Researcher: Let's start with the surface. The target is the putative galacturonate locus repressor from Bacilli, and the binder is a 63-residue minibinder. What does the binder cover?

Modeller: A mixed surface: a mostly hydrophobic beta strand, with helices and loops around it that offer polar groups, lysines and acidic side chains. All poses and effects here are computed by a structure prediction model that scores the interface, and no experiment has confirmed them.

Researcher: These are the sequences, each numbered from its first residue.
Target: MAVTLKDIARECGVSYSTVSKALKDSPLVTEATKRKIKEKAEQMNYIPNNSARSLVSNRSNTIGLIWPAVDRVAITTLASQINQALKKEGYFMVVSIEDPITAAQKFLELRFDGVIVFDEGEHTTLPTKITKNIPVVAYGVERELDYPIINVNHDLAMKQAIDALIHKGYHQVDYFGDLHTNDIRQIVKKDTFIRHCKQRRITYRMVDSGGLSEESASRAMKSFLANHDLNGGVVCGSYDITMGLLHHVKDTKQTPMIFSYDHIDQFNSIDTPIHSVGVPSHFIAQKLVDVLVDTIETNKVNRSVIQLKPQINYR
Starting binder: LTFFVSFPSDATDEDIDAIEDEILAQLTPEQQKKFRKQYPRARRFLKKVPKSEWPNFIFIFDV

Co-folded model of the target and the binder:
């Protein structure tokens, strides 16, 4: 619909009517012209309204991704890597950014082969009437469900980051992140940081980024540096928050030692050393796909929660 | 109403706006209200994705 028959017609150098007839398999269009138009439509990822039925004849080879419309680089990086891993297994990926239960019900109706769901809290829990009829794997769930769950071991990740800072001789560590967010993964990171600092009896500060965006983090860091200094060790809650810090890093007395979620390759192009915290995102993606494909192929539901082992990438 | 959208790697912001307008013109007022909530979310998702990968993402809309 947004990619229209007019777009296909333009790319093929034919009329709109010819494209419409070709896609309806009309005998008024030559087989050579039908093939050209159908190949171009596939290249453009054109899918007619209700075309998922043509994808679903007996095996759709299609996976639904229920993904939050969160404006964070790490989330879209993970989605891209899931797509790459699925493609290697011969699956198309369709993304829903709407209500998880509505999306999952639609995927079931369309006979998709499986679902990957990002947890946004209790409203993300899919009903058993859906999950008993379509393979599901979840990412980032802090509770048990009746379908497999892949998580990051945030306790170990924070332990690794804080221990590294203590080893370097820092007696005070700071957390820079959204302290008032409803994002469950950011809440877990914040709470885990506090817990480990208290267990080690080290001095710490909680610095509010004023939101999850680079822009809000930049404004918050500017305000913080007007009255304070950030010259020790800092753990940042996400890539986007760290990018906001970097707007002002030259205004610190000394460049802080910076540890950041997320463990993504985008940090490799940053001149200031940023040590990645957590599980490499490509490994998360591969694990999600491996578990889902195994469930599809065996028809056996593994209800285990898998806690992936984090590692620091020092730079 | 259920439909699917993907975006070419060379789509400009103007192209994305034109696609939105074409879709809206085909919807009832109630469907337009739902779509106006969904489409900006897909746009925000794409801004964090390299343009070379845009054609690989197929978005489902249910209005």
């Amino acid at each position: 619909m947004a990619v229209t028959l007019k777009d296909i017609a333009r790319e093929c150098g034919v009329s709109y009517s010819t494209v419409s007839k070709a896609l309806k398999d009309s005998p008024l269009v030559t087989e050579a012209t039908k093939r050209k138009i159908k190949e171009k439509a596939e290249q453009m990822n054109y899918i007619p309204n209700n075309s998922a039925r043509s994808l679903v004849s007996n095996r759709s080879n299609t996976i639904g991704l229920i993904w939050p419309a969160v404006d964070r680089v790490a989330i879209t990086t993970l989605a891209s890597q899931i797509n790459q891993a699925l493609k290697k297994e011969g699956y198309f990926m369709v993304v829903s950014i709407e209500d998880p239960i509505t999306a999952a019900q639609k995927f079931l109706e369309l006979r998709f082969d499986g679902v990957i769901v990002f947890d946004e809290g209790e409203h993300t829990t899919l009903p058993t009437k859906i999950t008993k009829n379509i393979p599901v794997v979840a990412y980032g769930v802090e509770r048990e469900l009746d379908y497999p769950i892949i998580n990051v071991n945030h306790d170990l990740a924070m332990k690794q980051a804080i221990d590294a800072l203590i080893h370097k001789g820092y007696h005070q560590v700071d957390y820079f992140g959204d302290l008032h967010t409803n994002d469950i993964r950011q809440i877990v990171k914040k709470d885990t940081f506090i817990r480990h600092c208290k267990q080690r009896r080290i001095t710490y500060r909680m610095v509010d980024s004023g939101g999850l965006s680079e822009e809000s983090a930049s404004r918050a860091m500017k305000s913080f540096l007007a009255n304070h200094d950030l010259n020790g060790g800092v753990v940042c809650g996400s890539y986007d928050i760290t990018m906001g810090l970097l707007h002002h890093v030259k205004d610190t007395k000394q460049t802080p030692m910076i540890f950041s979620y997320d463990h993504i390759d985008q940090f490799n192009s940053i001149d200031t050393p940023i040590h990645s915290v957590g599980v490499p995102s490509h490994f998360i993606a591969q694990k999600l796909v491996d578990v889902l494909v195994d469930t599809i192929e065996t028809n056996k539901v593994n209800r285990s929660v898998i806690q992936l082992k984090p590692q620091i990438n020092y730079r | 109403l259920t439909f699917f959208v993907s975006f070419p790697s060379d789509a400009t912001d103007e192209d994305i706006d034109a696609i939105e307008d074409e879709i809206l013109a085909q919807l009832t007022p109630e469907q337009q209200k739902k779509f106006r909530k969904q489409y900006p979310r897909a746009r925000r998702f794409l801004k964090k994705v390299p343009k070379s990968e845009w054609p690989n993402f197929i978005f489902i809309f249910d209005v």

Modeller: In the starting model, the binder's strand 2 lies along the target strand Phe92 to Ser96. Binder Ile58 and Ile60 both hydrogen-bond to Val95, backbone to backbone. Binder helix 2 covers the target's loop around Trp67 to Asp71 and the helix residue Thr76, and binder Phe4 reaches Ala52 and Val94. This design is the first template.

Researcher: The first variant combines F45Y and K48R on helix 2 with I58E on strand 2. What happens?

Modeller: The variant is predicted to bind far worse, so the template stays. In the template, Phe45 lies against target Trp67, Thr76 and Ala79, Lys48 sits near Asp71 and Thr76, and Ile58 covers Val94. The variant's pose is too uncertain to read new contacts. A likely contributor is I58E, which puts a charge beside hydrophobic Val94, but the three substitutions are not separated.

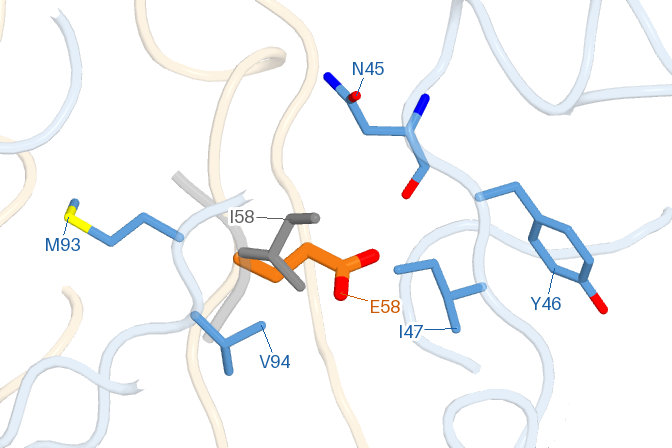
I58E laid onto the earlier design's pose near target Met93 and Val94, with the old side chain gray, the new one orange and the target's residues blue. In every panel, a dashed line is a polar contact in that particular model; the description keeps to bonds found in a majority of the models.

Researcher: Next, E22K on helix 1 together with I58M on strand 2.

Modeller: This pair is predicted to stabilize the complex, and it becomes the template with Lys22 and Met58. Residue 22 has no lasting contact with the target before or after. Met58 keeps the backbone pairing with Val95 and the contact with Val94, and adds Phe92. That extra nonpolar contact may help, though the pose also shifts: binder Asp62 no longer sits close to target Glu98, which shares its negative charge.

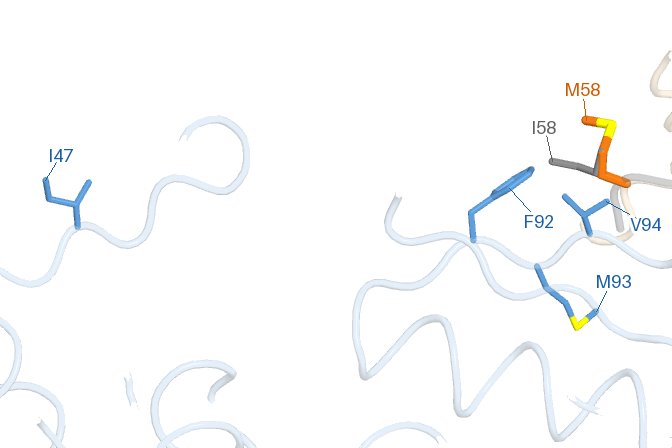
I58M beside target Phe92, Met93 and Val94.

Researcher: On that template, what do K22E, F45I and D62N do together?

Modeller: The modelled interaction gets weaker, and the template is kept. Glu22 gains a salt bridge with target Lys24 and a hydrogen bond to Ser20. Ile45 keeps Trp67 but loses Thr76 and Ala79. Asp62 had a salt bridge with target Lys106, and Asn62 has only marginal contact there. With gains and losses mixed, the contacts don't show which substitution is responsible.

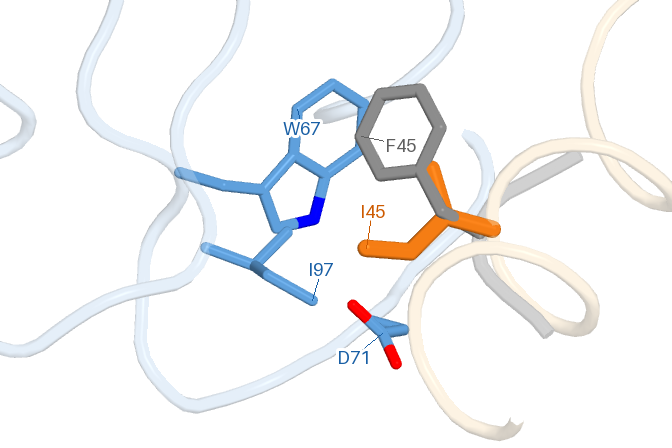
F45I near target Trp67, Asp71 and Ile97, with the old binder laid onto the new pose.

Researcher: And F45G, I60G and D62Q?

Modeller: Predicted affinity falls sharply, so nothing carries over. Phe45 covers Trp67, Thr76 and Ala79 in the template, while Ile60 fits against target Val94, Ser96 and Phe107. The model finds no dependable pose for the variant. Glycine has no side chain to cover these hydrophobic neighbours, which probably contributes, but the share of each substitution is unknown.

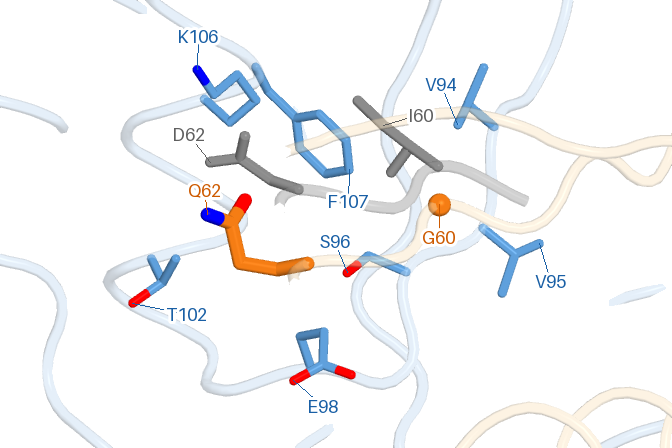
I60G and D62Q near target Val94, Val95, Lys106 and Phe107.

Researcher: Now three changes on helix 2: A42K, F45Q and K47E.

Modeller: This variant is expected to be a much weaker binder, and the template stands. Ala42 only grazes target Ile97, Phe45 covers Trp67, and Lys47 forms a salt bridge with target Asp71. No trustworthy pose shows what replaces these contacts. One plausible reason is K47E, which would set a negative charge facing Asp71, though the other two substitutions may matter as much.

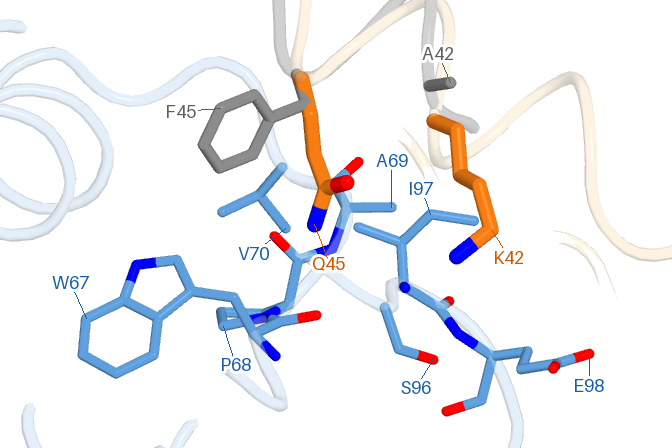
F45Q and A42K laid onto the earlier design's pose near target Trp67, Ala69 and Ile97.

Researcher: What if K22E and F45I return, this time with M58A?

Modeller: The complex is predicted to be more stable, so Glu22, Ile45 and Ala58 enter the template. Ala58 gives up Val94 but keeps Phe92 and the backbone pairing with Val95. Ile45 again holds only Trp67, and Glu22 now lies against target Lys24. The earlier variant with K22E and F45I differed only in having D62N instead of M58A, so that exchange decides between a loss and a gain. The contacts don't explain why the smaller alanine does better.

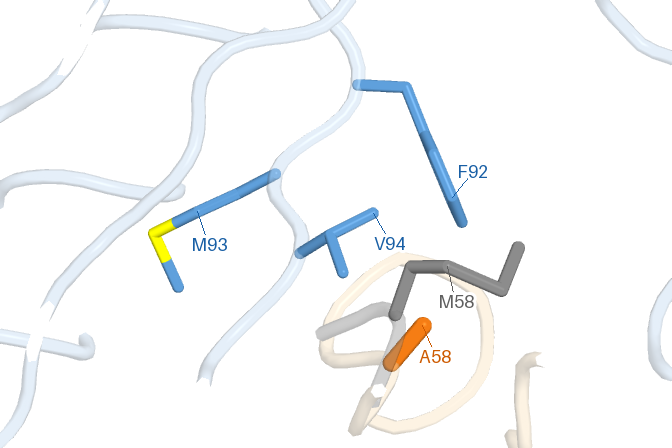
M58A beside target Phe92, Met93 and Val94, with the old binder laid onto the new pose.

Researcher: From there, F4Y on strand 1, R41E on helix 2 and A58L on strand 2.

Modeller: Much worse binding is predicted, and the template is unchanged. Phe4 touches target Val94 and Phe112. The Arg41 side chain hydrogen-bonds to the backbone of Pro68 and Ala69, pairs with Asp71 and lies against Ile97. The variant's own contacts can't be read with confidence. Reversing the charge next to Asp71 is a reasonable suspect, but F4Y and A58L are not ruled out.

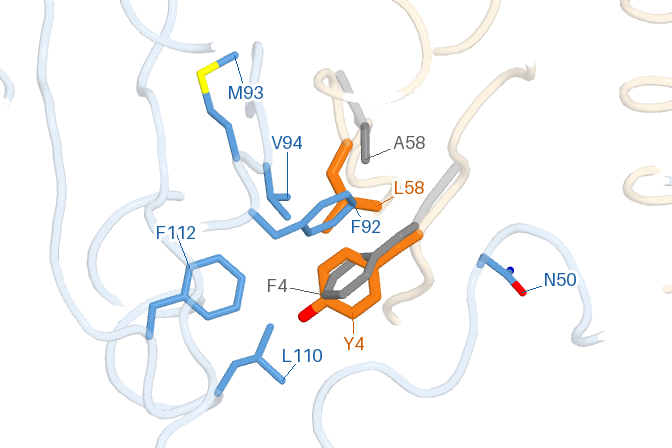
F4Y and A58L laid onto the earlier design's pose near target Phe92, Val94 and Phe112.

Researcher: Then D10S in a loop, with A18D and E22W on helix 1.

Modeller: The complex is predicted to be strongly destabilized, and none of the three is kept. Residue 10 has no stable contact either way. Ala18 touches target Tyr16, and Asp18 does not. Trp22 gains Leu5, Leu23, Tyr46 and Pro48, including a hydrogen bond to Tyr46. Meanwhile the pose shifts and binder Arg41 loses Pro68, Ala69 and Asp71. Losing those polar contacts may outweigh what tryptophan gains.

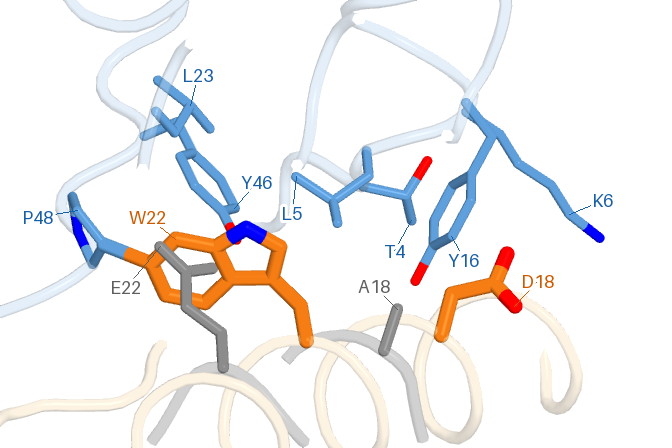
E22W and A18D near target Tyr16, Leu23, Tyr46 and Pro48.

Researcher: What about F3W on strand 1, D10F and E22R?

Modeller: Predicted affinity drops by a large margin, leaving the template as it was. Positions 3 and 10 make no lasting contact before or after. Arg22 loses the contact that Glu22 has with target Lys24, Ala18 loses Tyr16, and Asp62 comes back near the like-charged Glu98. These changes look too small to explain so large a drop.

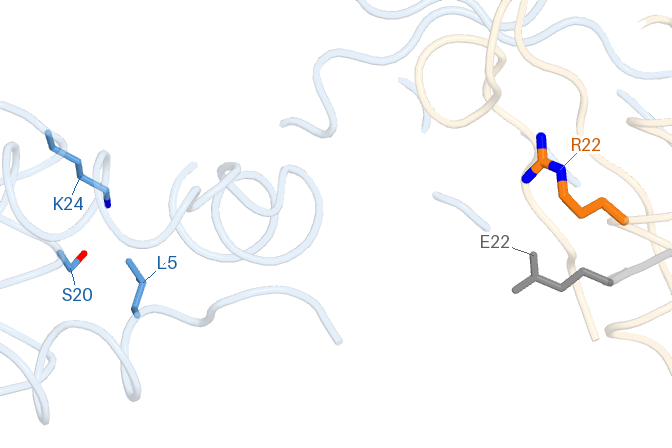
E22R near target Leu5, Ser20 and Lys24.

Researcher: P50S in the loop before helix 3, and E53L on that helix?

Modeller: The modelled interaction becomes far weaker, and both substitutions are dropped. Residue 50 makes only slight contact with target Ser80, as proline or serine. Glu53 hydrogen-bonds to target Asn83 and Gln84. Leu53 lies against Ser80 and Gln84, and only its backbone bonds to Asn83. A nonpolar side chain probably suits this polar patch less well, but P50S is not excluded as a cause.

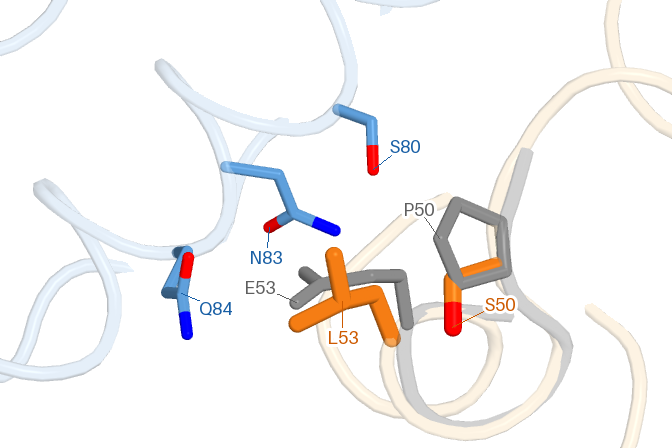
E53L and P50S near target Ser80, Asn83 and Gln84, with the old binder laid onto the new pose.

Researcher: Next, F7Y, E22M and P50E.

Modeller: A far weaker binder is expected, so the template holds. Residue 7 has no stable contact in either model. Met22 trades Lys24 for target Leu5 and Leu23, and Glu50 loses the slight touch on Ser80. The new nonpolar contacts at position 22 do not rescue the variant, and the contact changes leave the size of the loss unexplained.

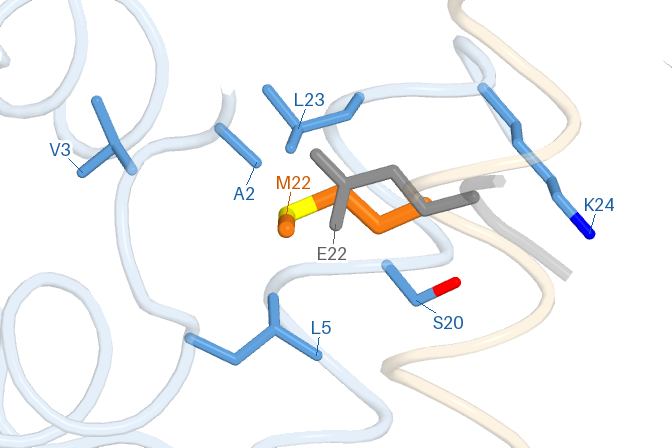
E22M near target Leu5, Leu23 and Lys24.

Researcher: F7Y again, now with A11M and R41E?

Modeller: The prediction is a large loss of affinity, and the template remains. Phe7 and Ala11 have no lasting target contacts to lose, whereas Arg41 holds Pro68, Ala69, Asp71 and Ile97. The variant has no reliable pose. A glutamate at 41 would face Asp71 with the same charge, the likeliest reason the contacts offer, though it is not tested alone.

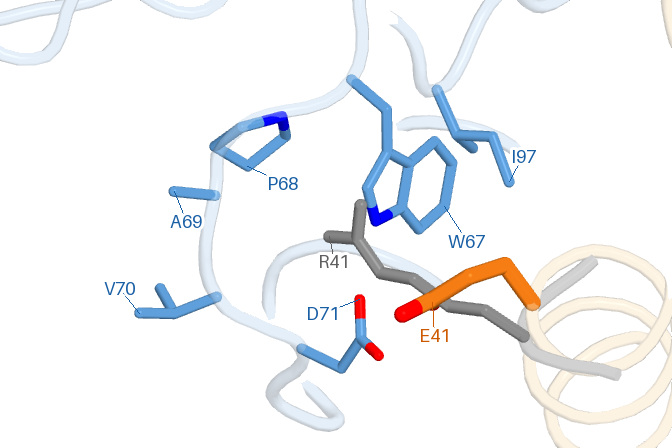
R41E laid onto the earlier design's pose near target Pro68, Ala69, Asp71 and Ile97.

Researcher: P8F in a loop and A25G on helix 1?

Modeller: Together they are predicted to weaken binding greatly, and neither is kept. Residue 8 lacks a stable target contact as proline or phenylalanine, and Ala25 only brushes target Lys24, a touch that glycine loses. The pose shifts, Ala18 leaves Tyr16, and Asp62 again sits near Glu98. Nothing in these contacts accounts for such a large effect.

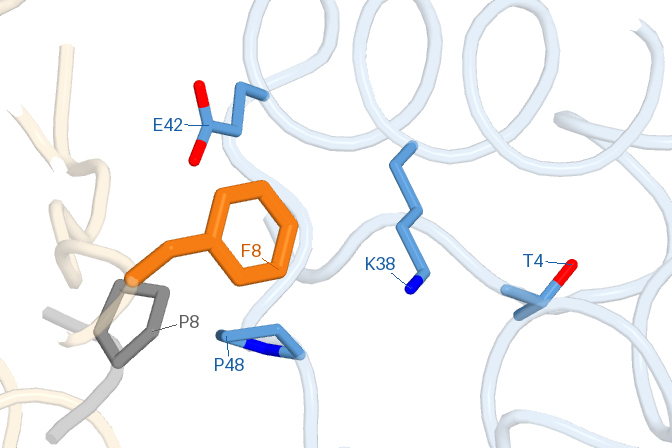
P8F near target Thr4, Lys38, Glu42 and Pro48.

Researcher: F3L, N56D on helix 3 and F59Y on strand 2?

Modeller: This variant is predicted to bind much worse, so the template stays in place. Leu3, like Phe3, makes no lasting contact. Asp56 leaves target Phe92 and forms a salt bridge with Lys87. Tyr59 keeps Val95 but loses Ile97. Elsewhere, Phe4 loses Phe112 and Ile60 loses Phe107. Those lost hydrophobic contacts may cost more than the new salt bridge returns.

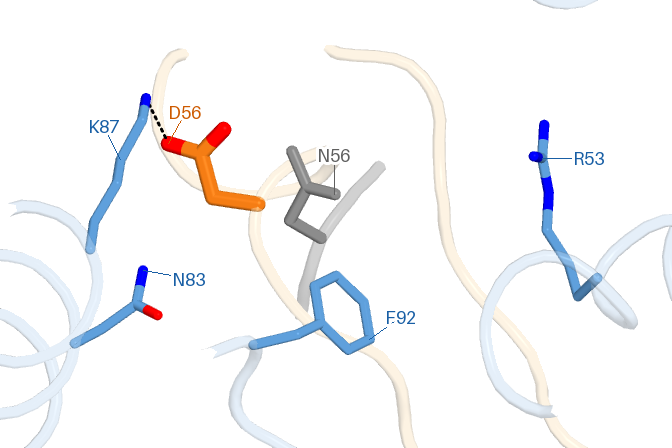
N56D near target Arg53, Asn83, Lys87 and Phe92.

Researcher: What of Q38N and R41K on helix 2, with P50I?

Modeller: The complex is expected to be far less stable, and the template is retained. Gln38 has only light contact with target Ile97 and Glu98, and Pro50 with Ser80, while Arg41 is well engaged. The new pose is not dependable. Lysine keeps the positive charge but has fewer hydrogen-bonding groups than arginine, so charge alone may not be enough at 41. The other two substitutions leave that open.

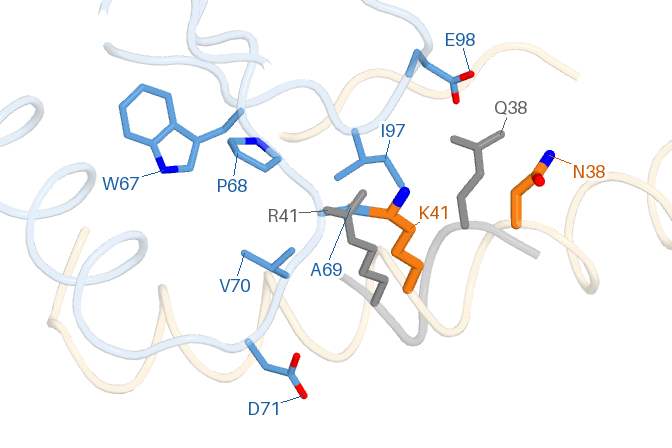
R41K and Q38N near target Pro68, Asp71, Ile97 and Glu98.

Researcher: And R41H with F59T and I60V?

Modeller: Predicted binding is again much poorer, with no change to the template. Arg41 has its usual loop contacts, Phe59 covers Val95 and Ile97, and Ile60 reaches Val94, Ser96 and Phe107. The model does not settle on a clear pose. Threonine and valine are smaller than the residues they replace and may cover less of the hydrophobic strand, but R41H could also be to blame.

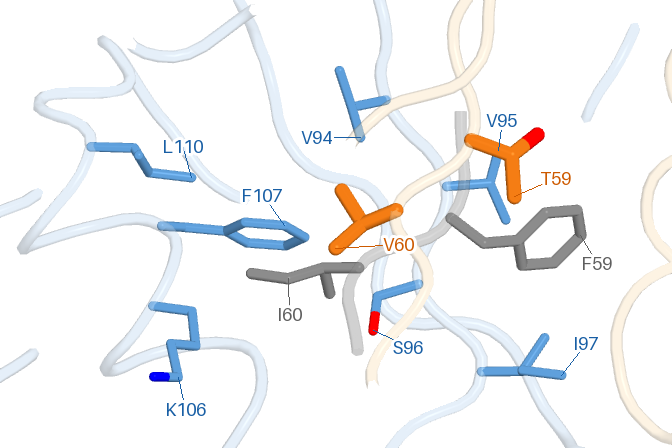
I60V and F59T near target Val94, Val95, Ile97 and Phe107.

Researcher: Now D15F on helix 1, K48Q on helix 2 and D62N on strand 2.

Modeller: The trio is predicted to bind better, and all three substitutions enter the template. Phe15 touches target Tyr16 only lightly, less than Asp15 did. Lys48 had just a slight contact with Thr76, while Gln48 hydrogen-bonds to it and lies against it. Asn62 loses the salt bridge with Lys106 and keeps faint contacts with Glu98, Thr102 and Lys106. The neutral, polar glutamine may suit Thr76, but the gain belongs to the three together.

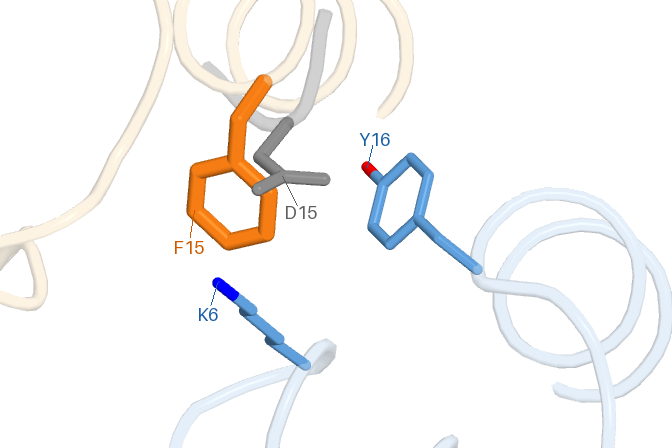
D15F near target Lys6 and Tyr16.

Researcher: Which design is best overall?

Modeller: This last one. It is predicted to bind far better than the starting design, from which it differs by D15F, F45I, K48Q, I58A and D62N.
Final binder: LTFFVSFPSDATDEFIDAIEDEILAQLTPEQQKKFRKQYPRARRILKQVPKSEWPNFAFIFNV

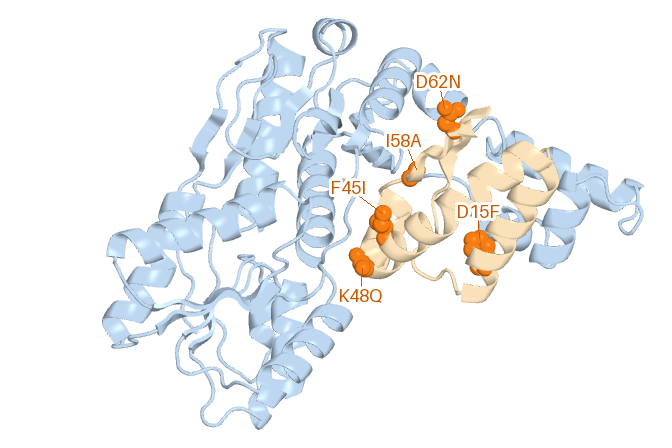
The whole final complex, with the target pale blue, the binder pale orange and the side chains that differ from the start shown as orange spheres.

Researcher: So what does this target want from a binder?

Modeller: The predictions favor a strand that pairs with the target's Val95 and presents nonpolar side chains. At position 58, methionine and then alanine appear in improved variants, while glutamate and leucine appear only in much weaker ones. Ile60 reaches Val94 and Phe107, and both variants that shorten it, to glycine or valine, fare badly. Phe4 and Phe59 add aromatic cover, and no variant that changes either one improves.

On helix 2, Arg41 looks like the residue to keep: glutamate, lysine and histidine all come with large predicted losses, though always alongside other substitutions. Position 45 calls for a nonpolar side chain against Trp67. Isoleucine works in the final design, whereas tyrosine, glycine and glutamine appear only in failing combinations. Lys47 suits Asp71, and a neutral, polar glutamine at 48 suits Thr76. On helix 3, Glu53 matches the polar Ser80, Asn83 and Gln84.

Some positions stay open. Asn62 occurs in one weaker variant and one stronger one, so its value seems to depend on its partners. Position 22 tolerates both lysine and glutamate, and the larger nonpolar side chains tried there bring new contacts without better predicted binding. The predictions advise against acidic groups facing Asp71, charge beside Val94, and judging a substitution by the contacts it adds while ignoring those lost elsewhere.